# Designing a Small Binder Against a Bacterial Exonuclease Domain

The target is an exonuclease domain-containing protein from Flavobacteriaceae, a family of bacteria. Exonucleases trim nucleic acids from their ends.

Target sequence: MKQIFIDVETTGLTHWQHAIHQISGTIYIDNVLTDTFDYKVKPHETSKVEQAALDLGGLKLETIYAYPHRTIVYPELIALLEKNCSKNDPKDNYFFCAYNAHFDNAFLKAFFKQCNDTTFDSWFWSNTIDVMVLAAEYLKDVRHEMPNFKLKTVANKLGITVDENKLHDSLYDIQLTKKVYDIISKTK

The site has two parts. One is a pair of loop segments: His15, Trp16 and Gln17, then Glu45, Thr46, Ser47 and Lys48. The other is a helix that presents Lys109 and Lys113. Together they offer an exposed aromatic ring, several polar groups and a good deal of positive charge.

The binder is a minibinder of 66 residues that meets this site with a small β-sheet.

Starting binder sequence: MALYELIENDILESYYDELTNLGAEEIYNKIKEILGTDNLEYDENDKFLWVYDEDEDEVYTFKRIA

Co-folded model of the target and the binder:
Amino acid sequence: MKQIFIDVETTGLTHWQHAIHQISGTIYIDNVLTDTFDYKVKPHETSKVEQAALDLGGLKLETIYAYPHRTIVYPELIALLEKNCSKNDPKDNYFFCAYNAHFDNAFLKAFFKQCNDTTFDSWFWSNTIDVMVLAAEYLKDVRHEMPNFKLKTVANKLGITVDENKLHDSLYDIQLTKKVYDIISKTK
Amino acid sequence: MALYELIENDILESYYDELTNLGAEEIYNKIKEILGTDNLEYDENDKFLWVYDEDEDEVYTFKRIA
């Protein structure tokens, strides 16, 4: 079983208007961590940038426009995917894992298209592992007592200690997501 | 009223002359007719117009020229 836990940082909420400026993740092969990655990438030149998205990450527009171009980042990501997966085998795909996975999946697929790659589904099963959905089922009886369903809130509810100083770190969010997933999966 | 020009696009390239120097709503309606779909959205700012085809998960981008 091949799982990739992904977090993207974006210039806004809409995958067809906004763009990725960071792609981070961890790869697990049969539950063994094999790879960790963290790519900064210059947002696509025809994308919209929301000031609120920059403010959330403590970023300036000039900072993200100085990141490496997609023509540098995309081949590195592909080489990483190829290490443990055969693109040409339709039975050999990664599970795309994320907290609210639809968001990250839609943005990463748009990023592949911006790199002239229409073969995104050759790498990833179309059925995602959405840790937010798993958590919703797991916590359904107490959901009405929770103020929201953000990753931090769910992690706290499950007894995970959250370091507030690290919540703006993409790899930290991936680690929290993996911990939430592990707790939910161990109680099957 | 803002006017737009199609940025290079393989799907709509043959319609460039029909889609350039038009307003957002007119471009949207022409693309709707060309593609034969009602599942389109669009948005614009001071630089760009984006037209999104939900059925194909495709975005068509136009630059503002006026």

In strand 2 of the binder, Glu41 packs against the target's Trp16, while Asp43 hydrogen-bonds to Gln17 and forms a salt bridge with Lys48. In strand 3, Phe48 covers Thr46, Trp50 spans Trp16, Gln17 and Lys48, and Tyr52 reaches His15 and Trp16. In strand 4, Asp57 engages His15 and Lys113, Val59 rests on Trp16, and Thr61 meets Thr46.

Each round changes the best design so far, called the template. The structures and binding effects are all computed, presumably sensible guesses from a predictive model, and none has been measured. Whether any of these designs really binds is unknown.

## Acidic positions on strands 2 and 4

Round 1 combines isoleucine 7 to lysine with aspartate 43 to leucine. Ile7, in a loop, only grazes the target's Thr46. Asp43 holds Gln17 and Lys48. The double mutant is expected to be a much weaker binder, and the model no longer finds a convincing placement for it. Leucine can offer neither a hydrogen bond nor a charge, which may contribute, but Lys7 could share the blame. The template stays as it was.

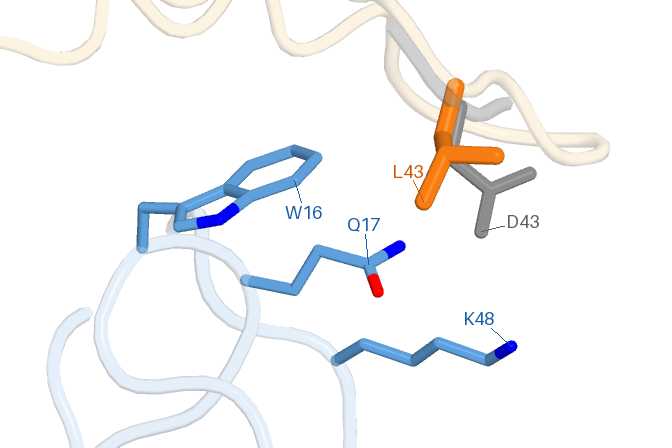
Aspartate 43 to leucine, with the old side chain in gray, the new one in orange and the target's Trp16, Gln17 and Lys48 in blue. Only one of the repeated predictions is pictured each time, with dashes for its possible hydrogen bonds; the description keeps to bonds found in a majority of the models.

Round 2 makes a single mutation, aspartate 57 to glutamate. Asp57 hydrogen-bonds to the target's His15, and pairs with Lys113 through both a salt bridge and a backbone hydrogen bond. The change is predicted to be severely damaging, with no reliable docked arrangement left. The charge is the same, so the likely culprit is glutamate's extra length. The template is kept.

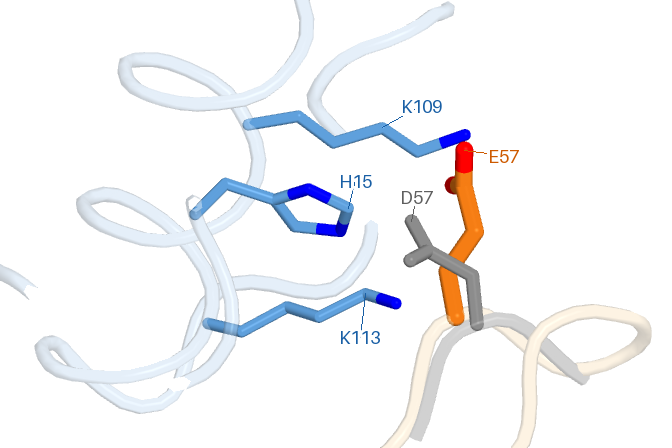
Aspartate 57 to glutamate, laid onto the template's pose, near the target's His15, Lys109 and Lys113.

Round 3 pairs aspartate 57 to asparagine with glutamate 58 to tyrosine. Asp57 has the contacts just described, and its neighbor Glu58 makes only slight contact with the target's Lys113. Affinity is expected to fall sharply, and the interface can't be placed with confidence. Asparagine is close to aspartate in size but uncharged, so it can't form the salt bridge with Lys113. The bulky Tyr58 arrives at the same time, however, and the two effects can't be separated. The template is unchanged.

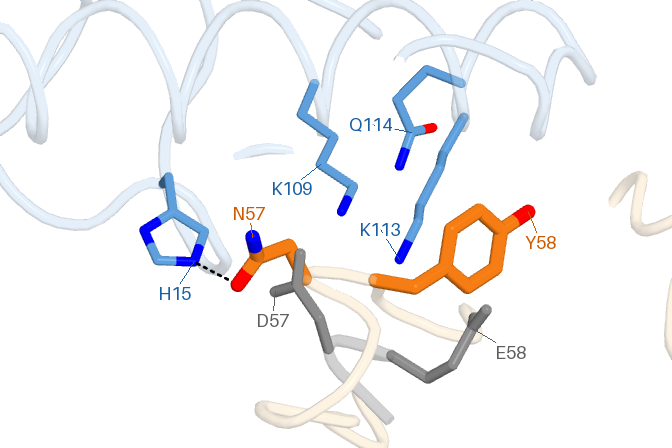
Aspartate 57 to asparagine and glutamate 58 to tyrosine, near the target's His15, Lys109, Lys113 and Gln114.

Round 4 brings four mutations: leucine 3 to isoleucine, aspartate 43 to glutamine, glutamate 44 to tyrosine and tyrosine 60 to phenylalanine. Only Asp43 has steady contacts with the target, those to Gln17 and Lys48. The combination is predicted to diminish binding strongly, and its pose is uncertain. With four changes at once and no dependable contacts to compare, the cause stays open. The next round starts from the same template.

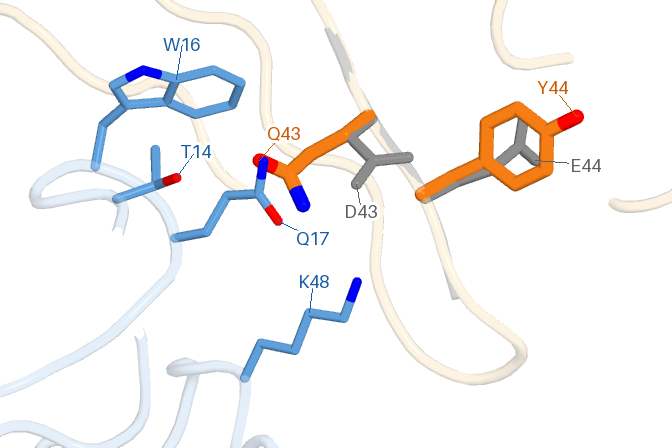
Aspartate 43 to glutamine and glutamate 44 to tyrosine, laid onto the template's pose, near the target's Thr14, Trp16, Gln17 and Lys48.

Round 5 joins tryptophan 50 to phenylalanine with aspartate 57 to tyrosine. Trp50 packs against the target's Trp16, Gln17 and Lys48, and its side chain hydrogen-bonds to the backbone of Thr46. Asp57 serves His15 and Lys113. The pair is expected to be a far weaker binder, without a trustworthy pose. Phenylalanine can't make tryptophan's hydrogen bond, and tyrosine lacks aspartate's negative charge. Either loss could matter, and this round doesn't say which dominates. The template holds.

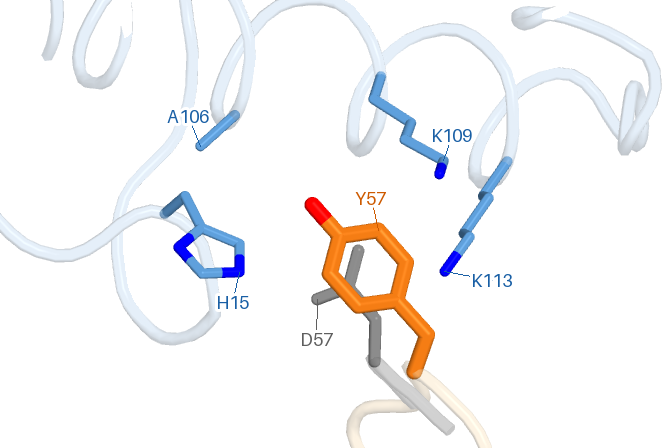
Aspartate 57 to tyrosine, laid onto the template's pose, near the target's His15, Ala106, Lys109 and Lys113.

## The loop before strand 4, and the outlying positions

Round 6 is glutamate 56 to isoleucine, in the loop leading into strand 4. Glu56 sits at the fringe, touching the target's Lys113 only lightly. The mutation is predicted to be advantageous, and Ile56 becomes part of the template. Its contact with Lys113 is just as light as before, so the interface doesn't explain the gain.

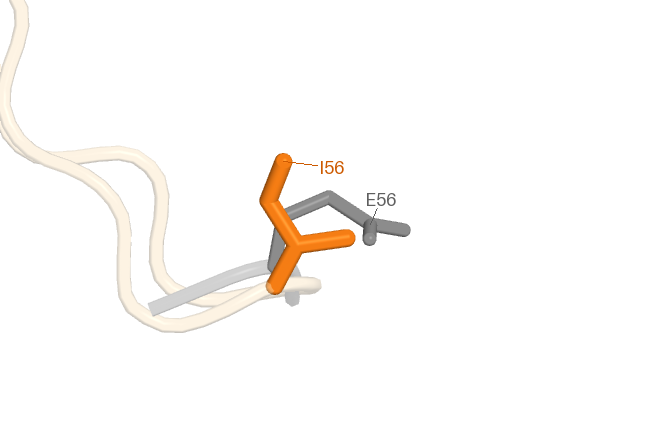
Glutamate 56 to isoleucine, with no target residue close enough to be drawn.

Round 7 makes four mutations: methionine 1 to serine, lysine 32 to alanine, asparagine 45 to aspartate and threonine 61 to isoleucine. Met1 and Lys32 have no steady contact with the target. Asn45 lies lightly against Lys48, and Thr61 packs on Thr46. Together the changes are expected to enhance affinity, and all four are carried forward. The listed contacts stay the same in kind. A negative charge at position 45, close to the target's Lys48, is a plausible help, but no single mutation can claim the credit.

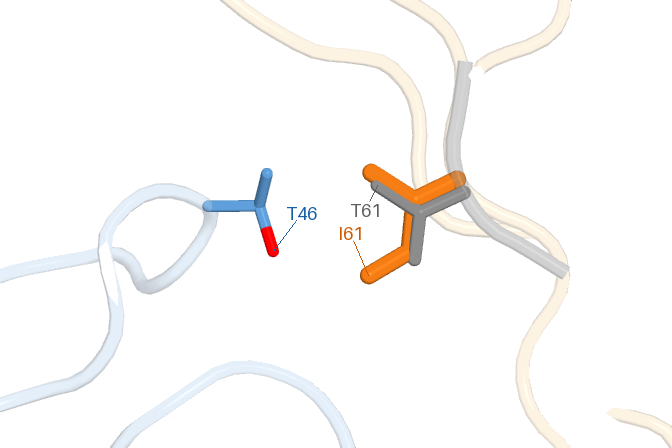
Threonine 61 to isoleucine, beside the target's Thr46.

Round 8 changes tyrosine 16 to arginine and threonine 20 to asparagine. Both are loop residues of the binder without steady target contacts. The pair is predicted to boost binding, and it joins the template. Neither new side chain gains a steady contact, so the benefit has no visible source at the interface.

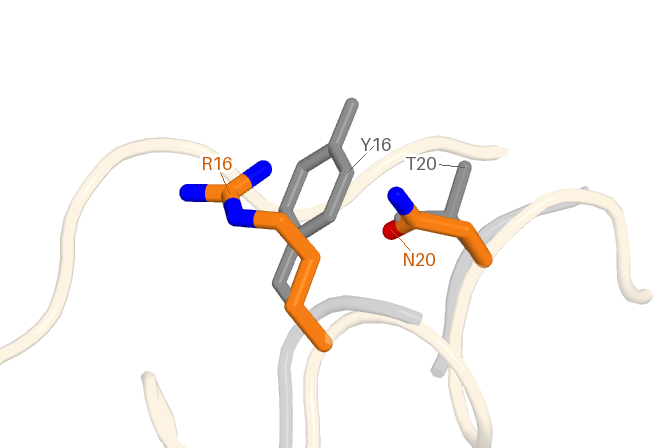
Tyrosine 16 to arginine and threonine 20 to asparagine, with no target residue close enough to be drawn.

## Aromatic positions on strand 3

Round 9 tests tyrosine 52 to isoleucine alone. In the current template, Tyr52 packs on the target's His15 and Trp16. The swap is expected to reduce affinity greatly, and the template stays. Ile52 rests on Trp16 and Gln17 but loses His15. Nearby, Trp50 gives up its packing on Trp16, while Glu54 begins to pack there and Asp57 gains a hydrogen bond to it. Those gains don't appear to make up for the missing aromatic ring.

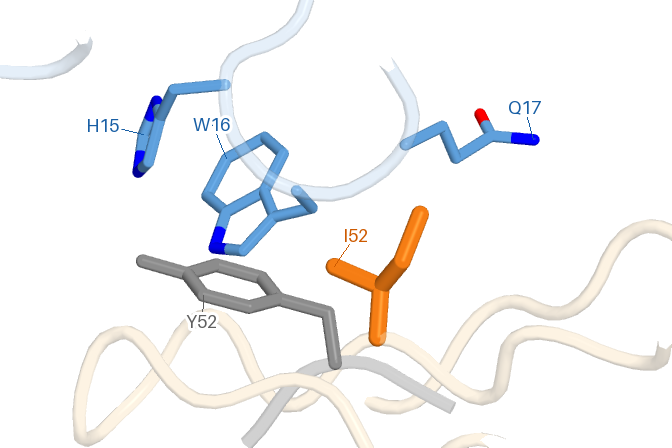
Tyrosine 52 to isoleucine, near the target's His15, Trp16 and Gln17.

Round 10 combines isoleucine 7 to valine with tryptophan 50 to phenylalanine. Ile7 still only skims the target's Thr46, whereas Trp50 is a broad contact with a hydrogen bond to that residue's backbone. The double mutant is predicted to be severely damaging, and no firm pose emerges. Valine is a modest change, so the smaller ring and lost hydrogen bond at position 50 are the likelier cause, though this pairing can't prove it. The template remains.

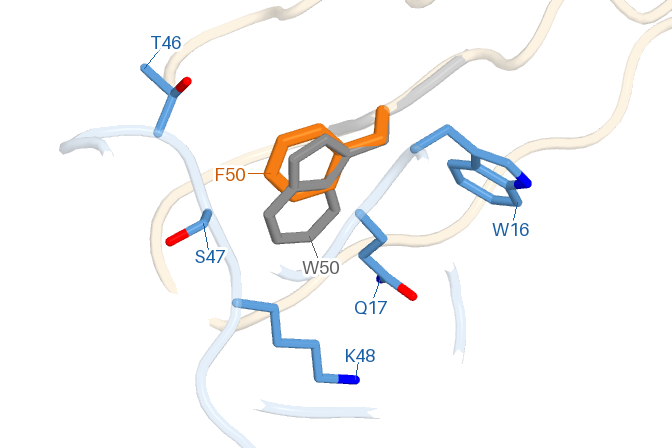
Tryptophan 50 to phenylalanine, laid onto the template's pose, near the target's Trp16, Gln17, Thr46, Ser47 and Lys48.

Round 11 has four mutations: isoleucine 7 to glutamine, glutamate 41 to arginine, aspartate 43 to asparagine and aspartate 57 to glutamate. Ile7 and Glu41 are peripheral in this template, and Asp43 and Asp57 carry the salt bridges to the target's Lys48 and Lys113. Binding is predicted to diminish strongly, with no settled interface. Glutamate 57 was just as harmful alone in round 2, so its extra length probably contributes here too. The others remain unresolved, and the template is retained.

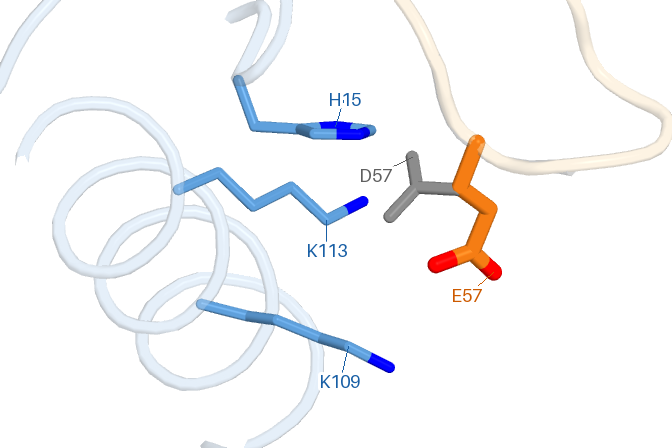
Aspartate 57 to glutamate, laid onto the template's pose, near the target's His15, Lys109 and Lys113.

## Strand 2 revisited, and the strand 4 surface

Round 12 isolates position 43 with aspartate 43 to serine. Asp43 has its hydrogen bond to the target's Gln17 and its salt bridge with Lys48. This mutation is predicted to be tolerated, with affinity about level, so the template keeps aspartate. Ser43 loses the salt bridge but still hydrogen-bonds to Gln17 and now packs on Trp16, while Tyr52 gains a hydrogen bond to His15. A small polar side chain seems able to offset the missing charge.

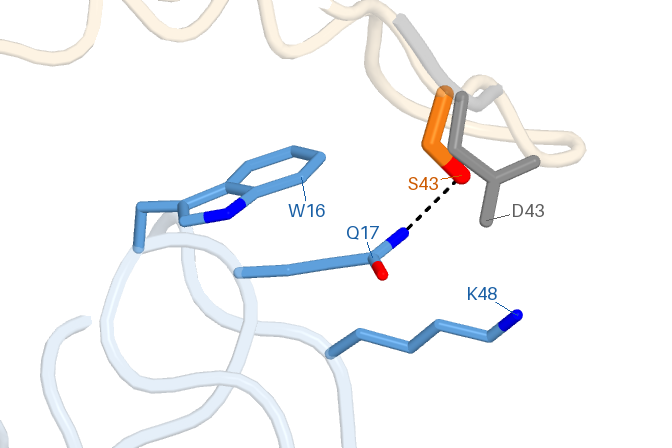
Aspartate 43 to serine, near the target's Trp16, Gln17 and Lys48.

Round 13 pairs glutamate 41 to tyrosine with phenylalanine 48 to isoleucine. Glu41 makes slight contact with the target's Trp16, and Phe48 packs on Thr46. The design is expected to be a much weaker binder, and its placement is unclear. Isoleucine is greasy but has no ring, so it may cover Thr46 less well. Tyr41 changes alongside it, which leaves the cause shared. The template stands.

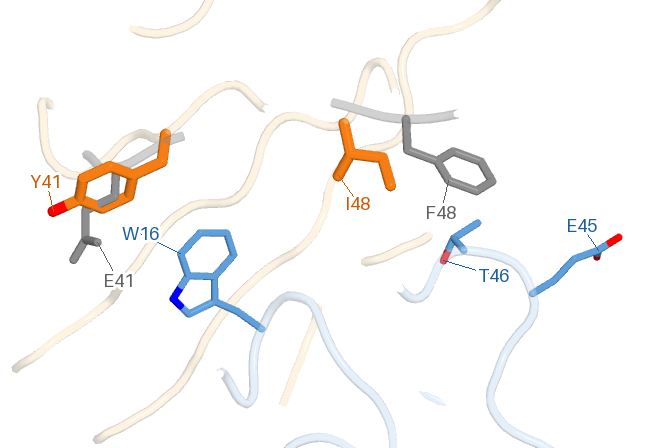
Glutamate 41 to tyrosine and phenylalanine 48 to isoleucine, laid onto the template's pose, near the target's Trp16, Glu45 and Thr46.

Round 14 combines isoleucine 7 to histidine with valine 59 to phenylalanine. Ile7 grazes the target's Thr46, and Val59 packs on Trp16. Affinity is expected to drop heavily, and the template is kept. Yet the modelled contacts grow: His7 packs on Thr46, Phe59 reaches Trp16, Ala110 and Lys113, and Glu41 packs on Trp16. The contacts alone don't explain the loss. Phenylalanine may simply be too large for this spot.

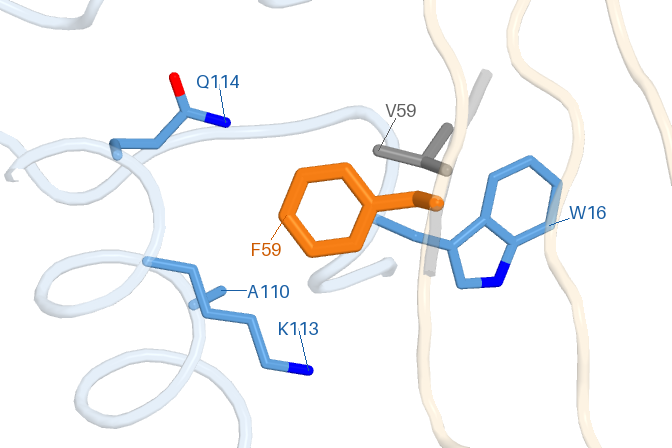
Valine 59 to phenylalanine, near the target's Trp16, Ala110, Lys113 and Gln114.

Round 15 changes isoleucine 56 to leucine and isoleucine 61 to valine. Ile56 touches the target's Lys113 lightly, and Ile61 packs on Thr46. The pair is predicted to be tolerated, with essentially no change, and the template is not replaced. Both contacts persist, as might be expected when one greasy side chain replaces another of similar size.

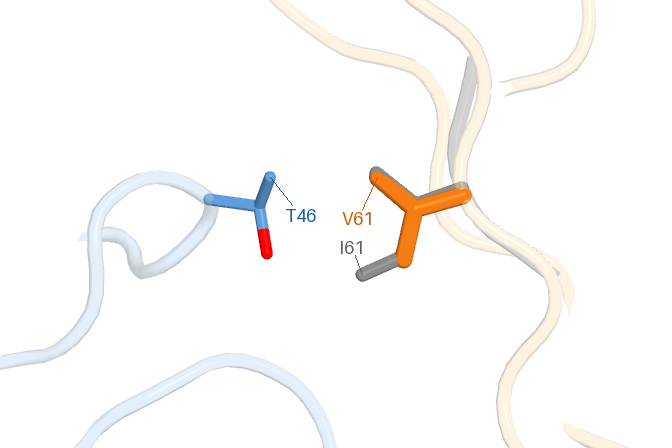
Isoleucine 61 to valine, beside the target's Thr46.

## The position 45 loop and the sheet around it

Round 16 is aspartate 45 to tryptophan on its own. Asp45 sits in a loop, in light contact with the target's Lys48. The mutation is predicted to be severely damaging, and the pose loses its certainty. Tryptophan is far bulkier and carries no negative charge to suit the lysine. Either difference could be responsible. The template is unchanged.

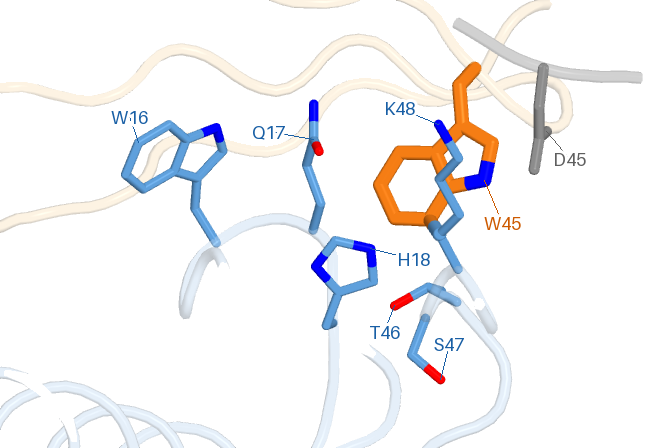
Aspartate 45 to tryptophan, near the target's Trp16, Gln17, His18, Thr46, Ser47 and Lys48.

Round 17 makes four mutations: aspartate 45 to glutamine, tryptophan 50 to asparagine, valine 59 to tryptophan and isoleucine 61 to tyrosine. Between them, the old residues touch the target's Trp16, Gln17, Thr46 and Lys48. The set is expected to reduce affinity drastically, leaving no clear interface. Asparagine can't replace the broad aromatic surface of Trp50, a likely part of the problem, but the other three could add to it. The template carries on.

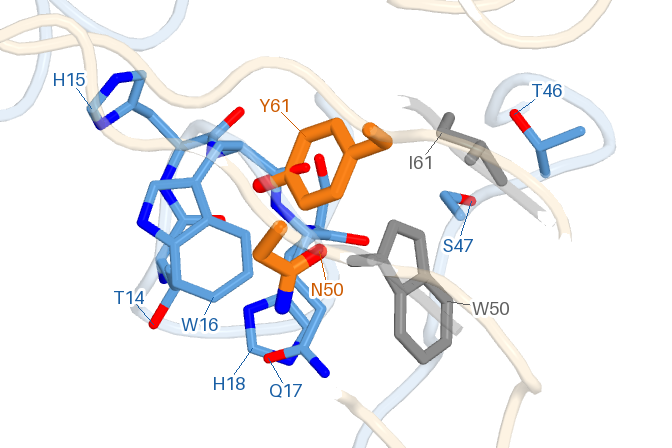
Tryptophan 50 to asparagine and isoleucine 61 to tyrosine, laid onto the template's pose, near the target's Thr14, His15, Trp16, Gln17, His18, Thr46 and Ser47.

Round 18 combines aspartate 43 to serine, phenylalanine 48 to isoleucine, glutamate 58 to aspartate and isoleucine 61 to leucine. Asp43 holds the target's Gln17 and Lys48, Phe48 and Ile61 pack on Thr46, and Glu58 lies lightly by Lys113. The combination is predicted to be a far weaker binder, again without a dependable pose. Serine 43 was tolerated alone, so suspicion shifts to the other three, with the loss of the ring at position 48 a reasonable candidate. The template is not replaced.

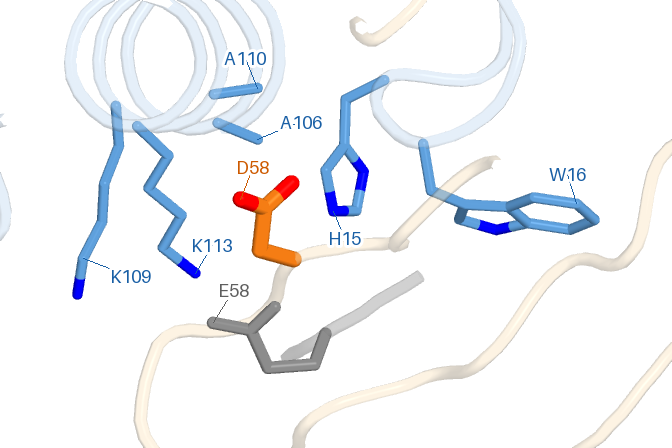
Glutamate 58 to aspartate, laid onto the template's pose, near the target's His15, Trp16, Ala106, Lys109, Ala110 and Lys113.

## The resulting design

The best design overall is the template as it has stood since round 8, carrying the mutations from rounds 6, 7 and 8. It is expected to be a much stronger binder than the starting design, and its modelled interface is confident.

Final binder sequence: SALYELIENDILESYRDELNNLGAEEIYNKIAEILGTDNLEYDEDDKFLWVYDEDIDEVYIFKRIA

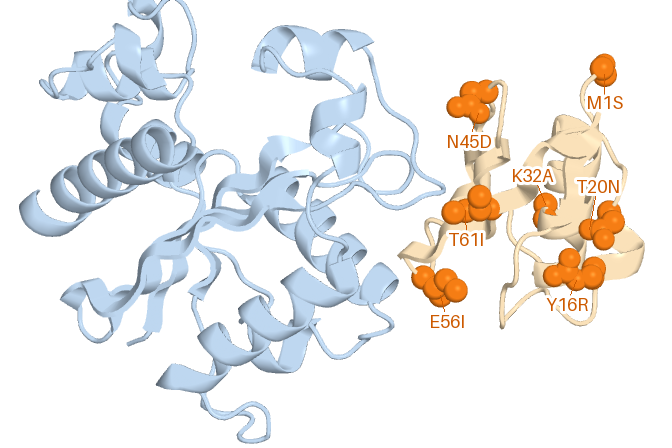
The whole final complex, with the target in pale blue, the binder in pale orange and the side chains that differ from the start as orange spheres.

## What this target wants from a binder

The clearest preference is at position 57, beside the target's His15 and Lys113. The predictions favor aspartate itself: glutamate is severely damaging even alone, and asparagine and tyrosine fail in combinations. Negative charge is not enough; size appears to matter too.

Strand 3 calls for aromatic side chains. Tyr52 has the firmest support, since isoleucine alone costs a great deal. Trp50 and Phe48 look important against Trp16 and Thr46 of the target, but their replacements were only tried in company.

Position 43 is more forgiving. Aspartate or serine serves, and both hydrogen-bond to Gln17. Leucine, glutamine and asparagine appear only in failing combinations, so their own effects are uncertain.

On strand 4, the predictions favor a compact greasy residue at 59, with the caution that phenylalanine and tryptophan were never tested there alone. Isoleucine or valine suits position 61, against Thr46. At position 45, near Lys48, aspartate is a sound choice and tryptophan one to avoid.

Finally, residues away from the interface deserve attention. The predicted gains came from sets of changes mostly at its edge or beyond it, for reasons the contacts don't reveal, while most changes to the core contacts were costly.